A helical minibinder against a YlxR family protein

A loop glycine, flanked by a proline and an arginine, offered its bare backbone at a site otherwise crowded with positive charge. The site belonged to the target, a YlxR family protein from Chloroflexota, and the binder was a three-helix design of 74 residues. All structures and binding outcomes here were computed predictions, not experimental measurements.

Target sequence: MAKKGRRKHIPQRTCVVCRRIFPKREVNRIVRSPEGEVHYDPTGKAPGRGAYLCNDIACWEKAVTGNFLDRALKTKLTPAQRAALQEELERRKALPGQTSRSG

Starting binder: MSEEEIEIYMDSIQELFEDAIDDLEEGGPPEGIQEFIEQFNEVYKRVGKKGRRRIYKKFRKYFKKYFELYERLL

Structure prediction before any mutation:
Amino acid sequence: MAKKGRRKHIPQRTCVVCRRIFPKREVNRIVRSPEGEVHYDPTGKAPGRGAYLCNDIACWEKAVTGNFLDRALKTKLTPAQRAALQEELERRKALPGQTSRSG
Amino acid sequence: MSEEEIEIYMDSIQELFEDAIDDLEEGGPPEGIQEFIEQFNEVYKRVGKKGRRRIYKKFRKYFKKYFELYERLL
Repeated sequence: MAKKGRRKHIPQRTCVVCRRIFPKREVNRIVRSPEGEVHYDPTGKAPGRGAYLCNDIACWEKAVTGNFLDRALKTKLTPAQRAALQEELERRKALPGQTSRSG
Repeated sequence: MSEEEIEIYMDSIQELFEDAIDDLEEGGPPEGIQEFIEQFNEVYKRVGKKGRRRIYKKFRKYFKKYFELYERLL
């Protein structure tokens, strides 16, 4: 059935690991700053190039250990940057229902 | 400021502005517009005349759309 020609734009982002599309408020932004810092950005507004992860713990595990973020951010994560992202992953694993929450 | 640093800044500025436009289209306040202004000003003062012209040309259509939507809500 044909719909009205006007639809509201809802910001959507693709998880770099599973490639599924989510509303932006349901994904987690990892940012590469113009100065080269890479970190989890809970505000979603930090300056830099963004790469997005959904709330699935399996996607986070693959992102922290693999090359998904390196490719998306066009940089190599340093060991310190990986360790910080691992700490965020561990916080998420410790919270019951974390995968059911928006990022 | 290198070309790559400019591109990286422009990526975040564009994201913020697109989200602000989407917020206005949904009838809500344009969240993130203050961060957009701050980041836009930061990159604007760090580039030369040629870079400023490039930034203006890239965002001219977004400015037009933003103000058209804003006027409809008033």

The binder's first helix made most of the starting contacts. Its Ile8 lay against the target's Arg32, Pro34, Gly48 and Arg49, and its Ser12 hydrogen bonded to the backbone of Gly48, the glycine in question. Its Glu4, Asp11, Glu15 and Asp19 formed salt bridges, while its second helix reached the target's Lys45. Each mutant was made from the running best, initially this design, and compared with it.

Ile8→Ser, in the binder's first helix, was expected to hurt binding badly. The mutant could not be placed on the target with confidence. A small polar side chain probably could not replace the nonpolar surface that isoleucine laid against the target's Pro34 and the stems of Arg32 and Arg49.

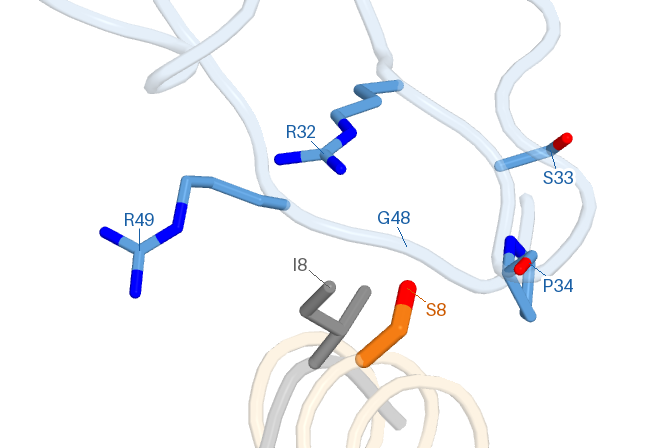
Ile8→Ser near target Arg32, Pro34, Gly48 and Arg49, with the old side chain gray, the new one orange and target residues blue. Throughout, dashed lines are the polar contacts of just the one model drawn; the discussion ignores those that don't recur across predictions.

Glu5→Ala, on the same helix, was expected to make little difference. Glutamate had only grazed the target's Pro34, and alanine settled against it, but the binder's Glu15 lost its packing on target Arg13. The starting design stayed.

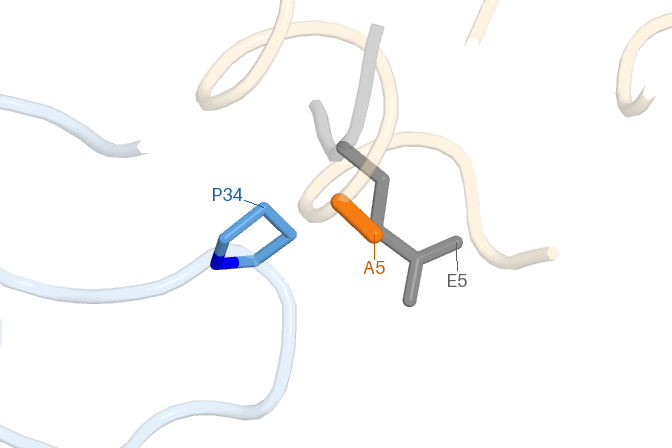
Glu5→Ala beside target Pro34.

Glu25→Lys, near the end of that helix, was expected to hurt. Lysine reached the target's His9 where glutamate had made no lasting contact, but packing on target Arg13 and Pro47 was lost elsewhere. Reversing a charge beside so basic a partner may have cost more than the new contact returned.

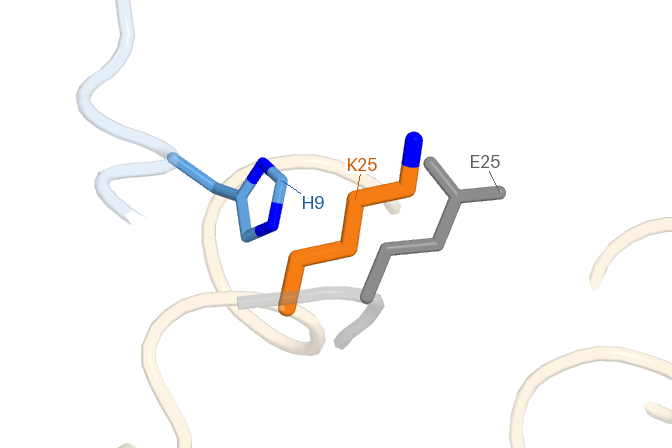
Glu25→Lys and target His9, with the old binder laid onto the new pose.

In the second helix, Glu31→Gln was expected to leave binding about the same. Both side chains merely brushed the target's Lys45, so this charge seemed to contribute little, and the mutation was not kept.

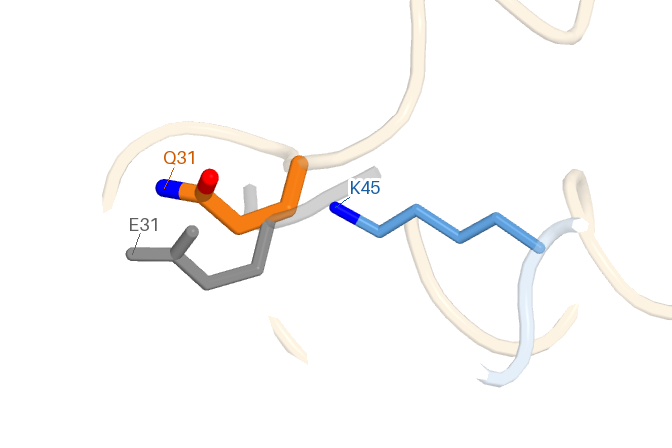
Glu31→Gln near target Lys45.

The first-helix pair Glu4→Leu/Glu15→Asn was expected to hurt severely. No reliable pose emerged. Glu4 had paired with the target's Arg32, while Glu15 had bridged Arg13 and Arg29 and hydrogen bonded to Tyr52. Neither replacement could form a salt bridge, which plausibly explained the loss, though the blame could not be divided between them.

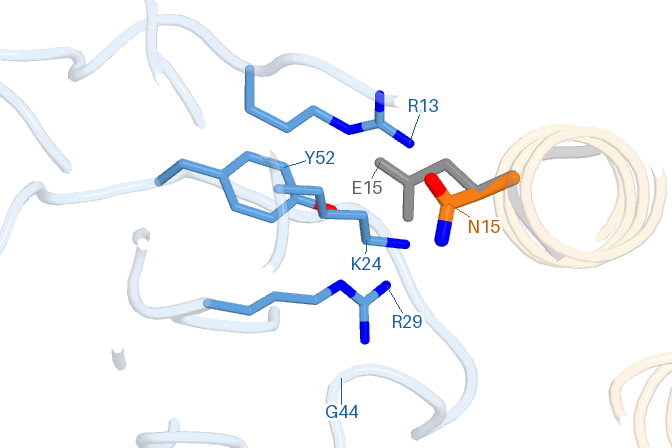
Glu15→Asn near target Arg13, Lys24, Arg29 and Tyr52, with the mutant laid onto the earlier pose.

Asp11→Ala, midway along the first helix, was expected to help, and became the running best. A salt bridge to the target's Arg49 gave way to simple packing on that residue. The pose shifted, taking the binder's Ile8 off Arg49 and its Tyr9 and Ser12 off target Pro47. These losses hardly explained a gain, but an exposed salt bridge is often worth little in water, and alanine favors a helix more than aspartate does.

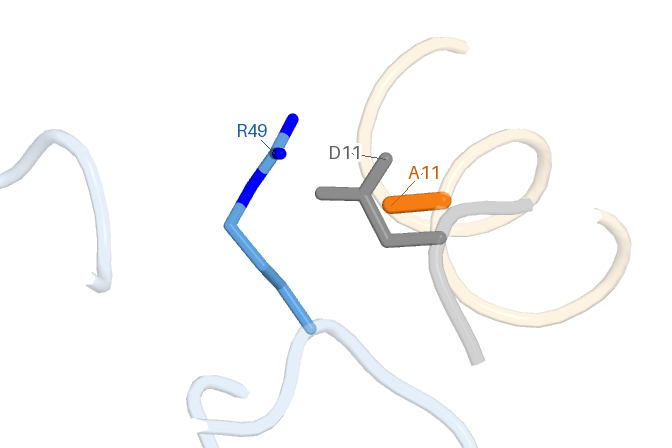
Asp11→Ala beside target Arg49, with the old binder laid onto the new pose.

At the far end of that helix, Glu26→His was expected to help and was carried forward. Both residues rested on the target's His9, and the binder's Ser12 regained its contact with target Pro47. A flat ring may have fitted against His9 better than a flexible acid.

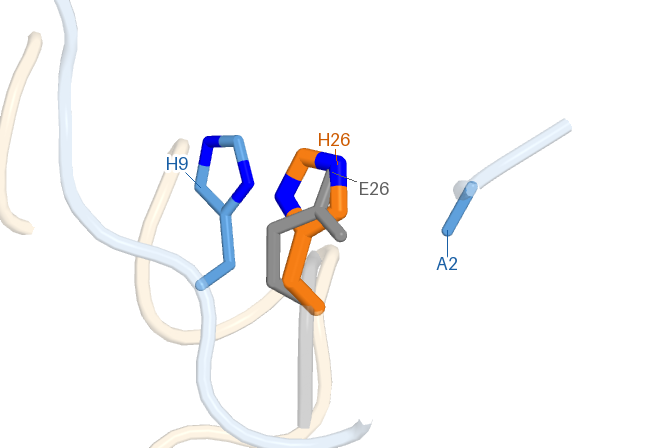
Glu26→His near target Ala2 and His9, with the old binder laid onto the new pose.

Ile8→Val/Ser12→Asp was expected to hurt a great deal. Valine still touched the target's Arg32, Pro34 and Gly48, though not Arg49, and aspartate kept the hydrogen bond to the Gly48 backbone. The binder's Glu7 gained a salt bridge to Arg49 while its Glu35 lost one to Lys45. So modest a reshuffle did not account for the drop. Pressing a carboxylate against the target's Pro47 and Gly48 may have been costly, since it would have had to shed water there.

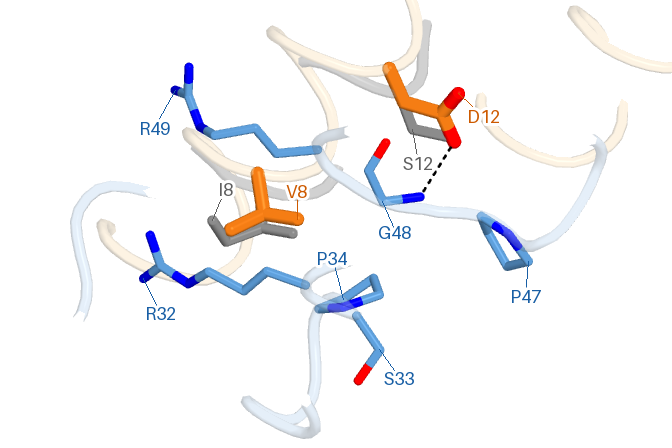
Ile8→Val/Ser12→Asp near target Arg32, Pro34, Pro47, Gly48 and Arg49.

Glu7→Arg/Ala11→Val, also in the first helix, was expected to hurt. Glu7 had skimmed the target's Arg49, whereas arginine found no stable partner, and valine packed on Arg49 as alanine had. Despite some new packing elsewhere, the binder's Glu15 lost its salt bridges to target Arg13 and Arg29. Either the added positive charge or the branched side chain could have unsettled the helix.

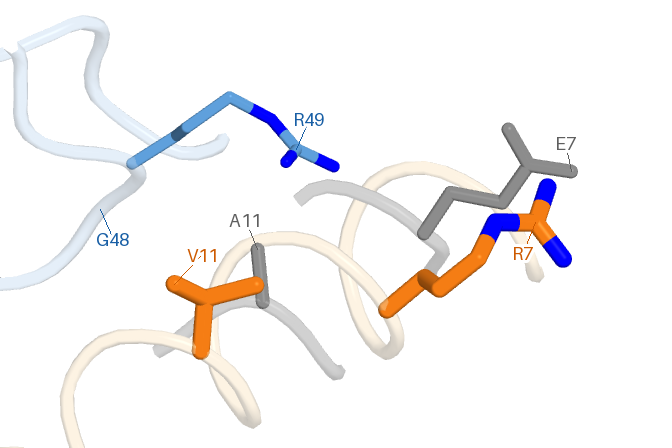
Glu7→Arg/Ala11→Val near target Gly48 and Arg49.

Pro29→Thr, in the loop between the binder's first two helices, was expected to help, giving a new running best. Proline had made no persistent contact, while threonine packed on the target's Lys8. The binder's Glu35 lost its salt bridge to target Lys45, a price apparently worth paying for a closer hold on the target's N-terminal stretch.

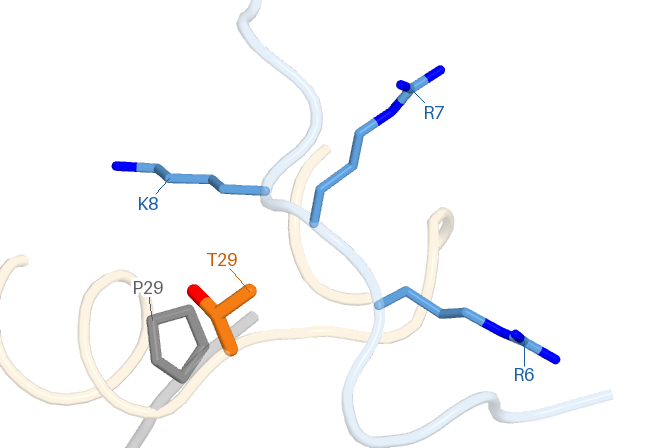
Pro29→Thr near target Arg6, Arg7 and Lys8.

The binder's Ile8→Lys was expected to hurt heavily. Lysine still lay on the target's Arg32 and Pro34, but it left Gly48 and brought its positive charge close to that of Arg32. The binder's Ser12 also slipped off target Pro47. Repulsion and a poorer nonpolar fit were the likely causes.

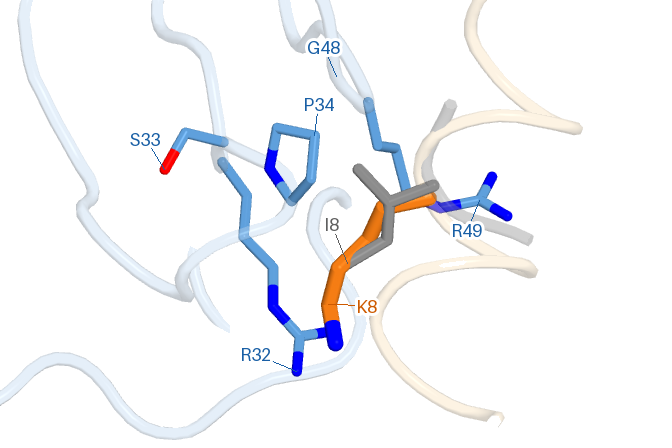
Ile8→Lys among target Arg32, Pro34, Gly48 and Arg49.

Ile8→Val/Gln39→Arg was expected to help, and both mutations entered the running best. Valine preserved isoleucine's contacts with the target's Arg32, Pro34 and Gly48. In the second helix, arginine kept glutamine's packing on target Lys45 and added a hydrogen bond to its backbone, despite approaching the like charge of target Lys24. Neither mutation could be credited alone. Valine was evidently acceptable here, however, which cast suspicion on Asp12 in the earlier pair.

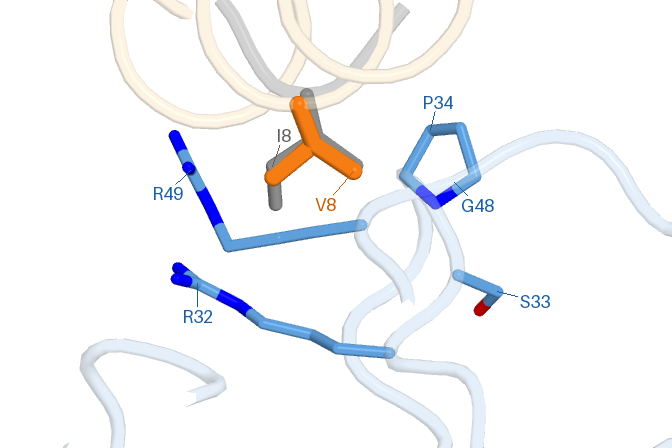
Ile8→Val among target Arg32, Pro34, Gly48 and Arg49.

Asp23→Glu/Glu31→Trp, one mutation in each of the first two helices, was expected to hurt sharply. Asp23 had hydrogen bonded to the backbone of the target's His9, and the longer glutamate did not. Position 31 made no regular contact before or after. The binder's His26 also lost its hydrogen bond to His9, and its Thr29 came off target Arg6. The hold on the N-terminal stretch seemed to loosen, though the bulky tryptophan could have shared responsibility.

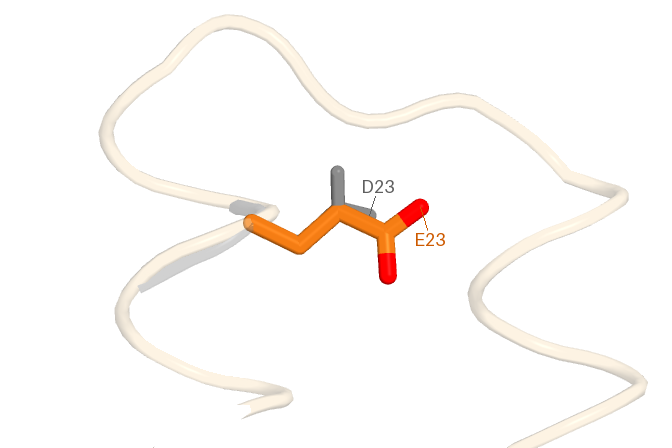
Asp23→Glu, with the old binder laid onto the new pose and no target residue near enough to draw.

On this newer background, Glu5→Ala was again expected to have little effect and was not kept. Alanine once more turned a glancing touch on the target's Pro34 into packing, while the hydrogen bond from binder His26 to target His9 disappeared.

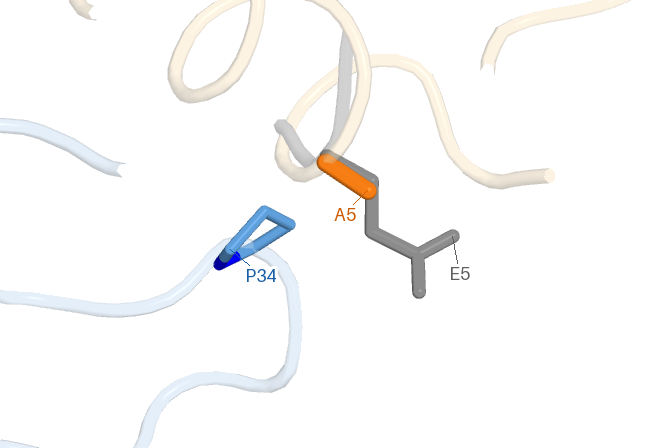
Glu5→Ala next to target Pro34.

Leu73→Phe, at the end of the third helix, was expected to neither help nor hurt. A backbone hydrogen bond to the target's Met1 was exchanged for packing on Ala2. Chain ends are often mobile, so neither contact may have mattered much, and leucine stayed.

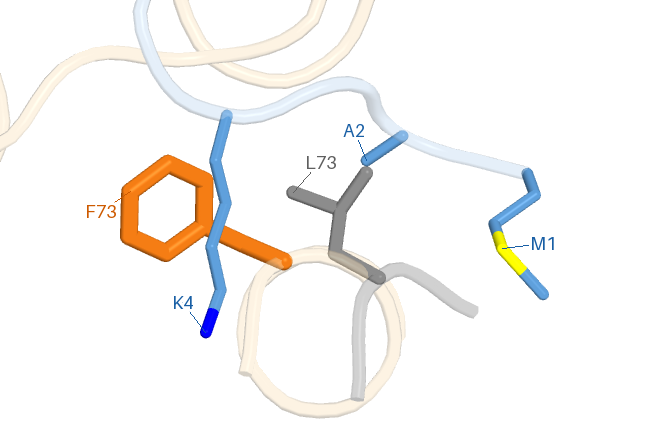
Leu73→Phe near target Met1, Ala2 and Lys4.

The binder's Gly32→Asp, early in the second helix, was expected to hurt greatly. Glycine had just reached the target's Lys8, and aspartate formed no salt bridge or other steady contact. The binder's His26 lost its hydrogen bond to target His9, and its Thr29 left target Arg6. Adding a side chain perhaps denied the target's N-terminal stretch the room to lie close.

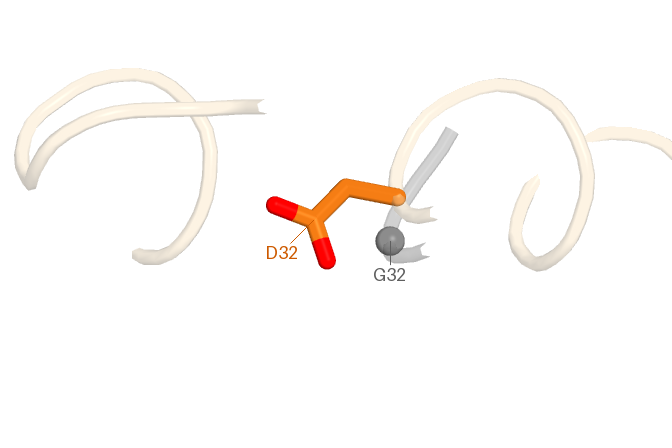
Gly32→Asp in the binder, with the old binder laid onto the new pose and no target residue near enough to draw.

With Tyr70→Met, in the third helix, no real change in binding was expected, and tyrosine stayed. Neither residue engaged the target consistently. The hydrogen bond from binder His26 to target His9 vanished here too, suggesting that its loss alone had not caused the larger drops.

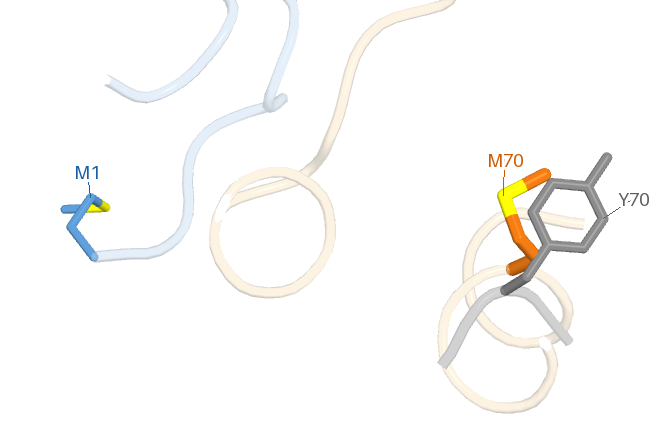
Tyr70→Met near target Met1.

The binder's Val8→Glu was expected to hurt. Glutamate formed salt bridges with the target's Arg32 and Arg49 and packed on both and on Pro34, but gave up Gly48. Together with the serine and lysine mutants, this suggested that the patch preferred a nonpolar side chain even to a complementary charge.

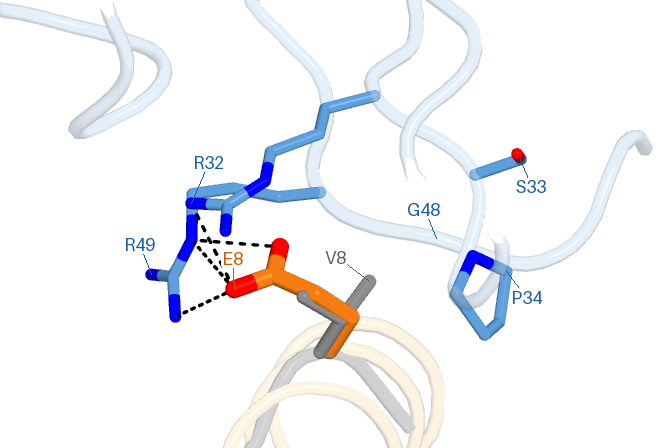
Val8→Glu among target Arg32, Pro34, Gly48 and Arg49.

Arg39→Tyr, in the second helix, was expected to hurt. It removed the like charge near the target's Lys24, but also the packing on Lys45 and the hydrogen bond to its backbone. The ring only skirted the target loop from Lys45 to Gly48, so arginine's reach and hydrogen bonding seemed to outweigh its awkward charge.

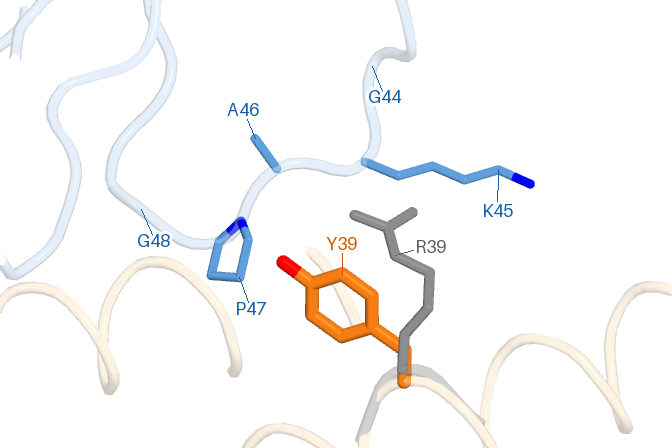
Arg39→Tyr beside the target loop from Gly44 to Gly48.

The best design overall therefore carried Ile8→Val/Asp11→Ala/Glu26→His/Pro29→Thr/Gln39→Arg. It was predicted to bind far better than the starting design, with a confidently modelled interface.

Final binder: MSEEEIEVYMASIQELFEDAIDDLEHGGTPEGIQEFIERFNEVYKRVGKKGRRRIYKKFRKYFKKYFELYERLL

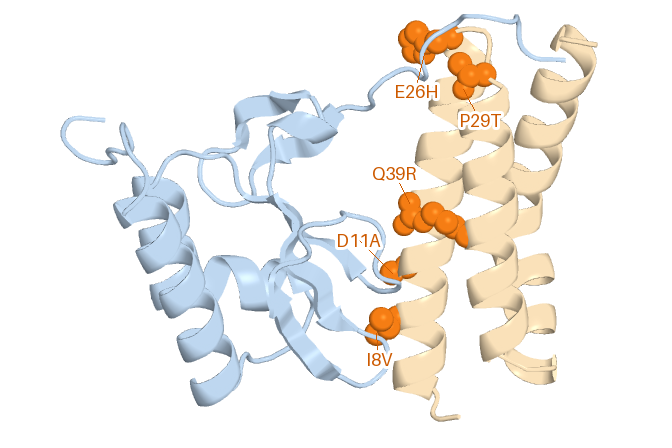
The final complex, with the target pale blue, the binder pale orange and side chains that differ from the start shown as orange spheres.

The predictions favored an acidic first helix with a compact, uncharged patch. Binder position 8 wanted valine or isoleucine against the target's Arg32, Pro34 and Gly48, with alanine at 11 on Arg49 and serine at 12 on the Gly48 backbone. Around this patch, the binder's Glu4 paired with target Arg32, Glu15 with Arg13, Lys24 and Arg29, and Asp19 with Arg13 and Lys24. Further along, the favored design held the target's N-terminal stretch with Asp22, Asp23 and His26 at His9 and Thr29 at Arg6 and Lys8, kept glycine at binder position 32, and reached the target's Lys45 backbone with Arg39.

The predictions argued against polar or charged residues at binder position 8, lysine at 25, aspartate at 32 and tyrosine at 39. From paired mutations, and so less certainly, they also argued against aspartate at 12, arginine at 7, valine at 11, glutamate at 23, tryptophan at 31 and removing the acids at 4 and 15. Basic as this target was, an acid was favored only at particular positions.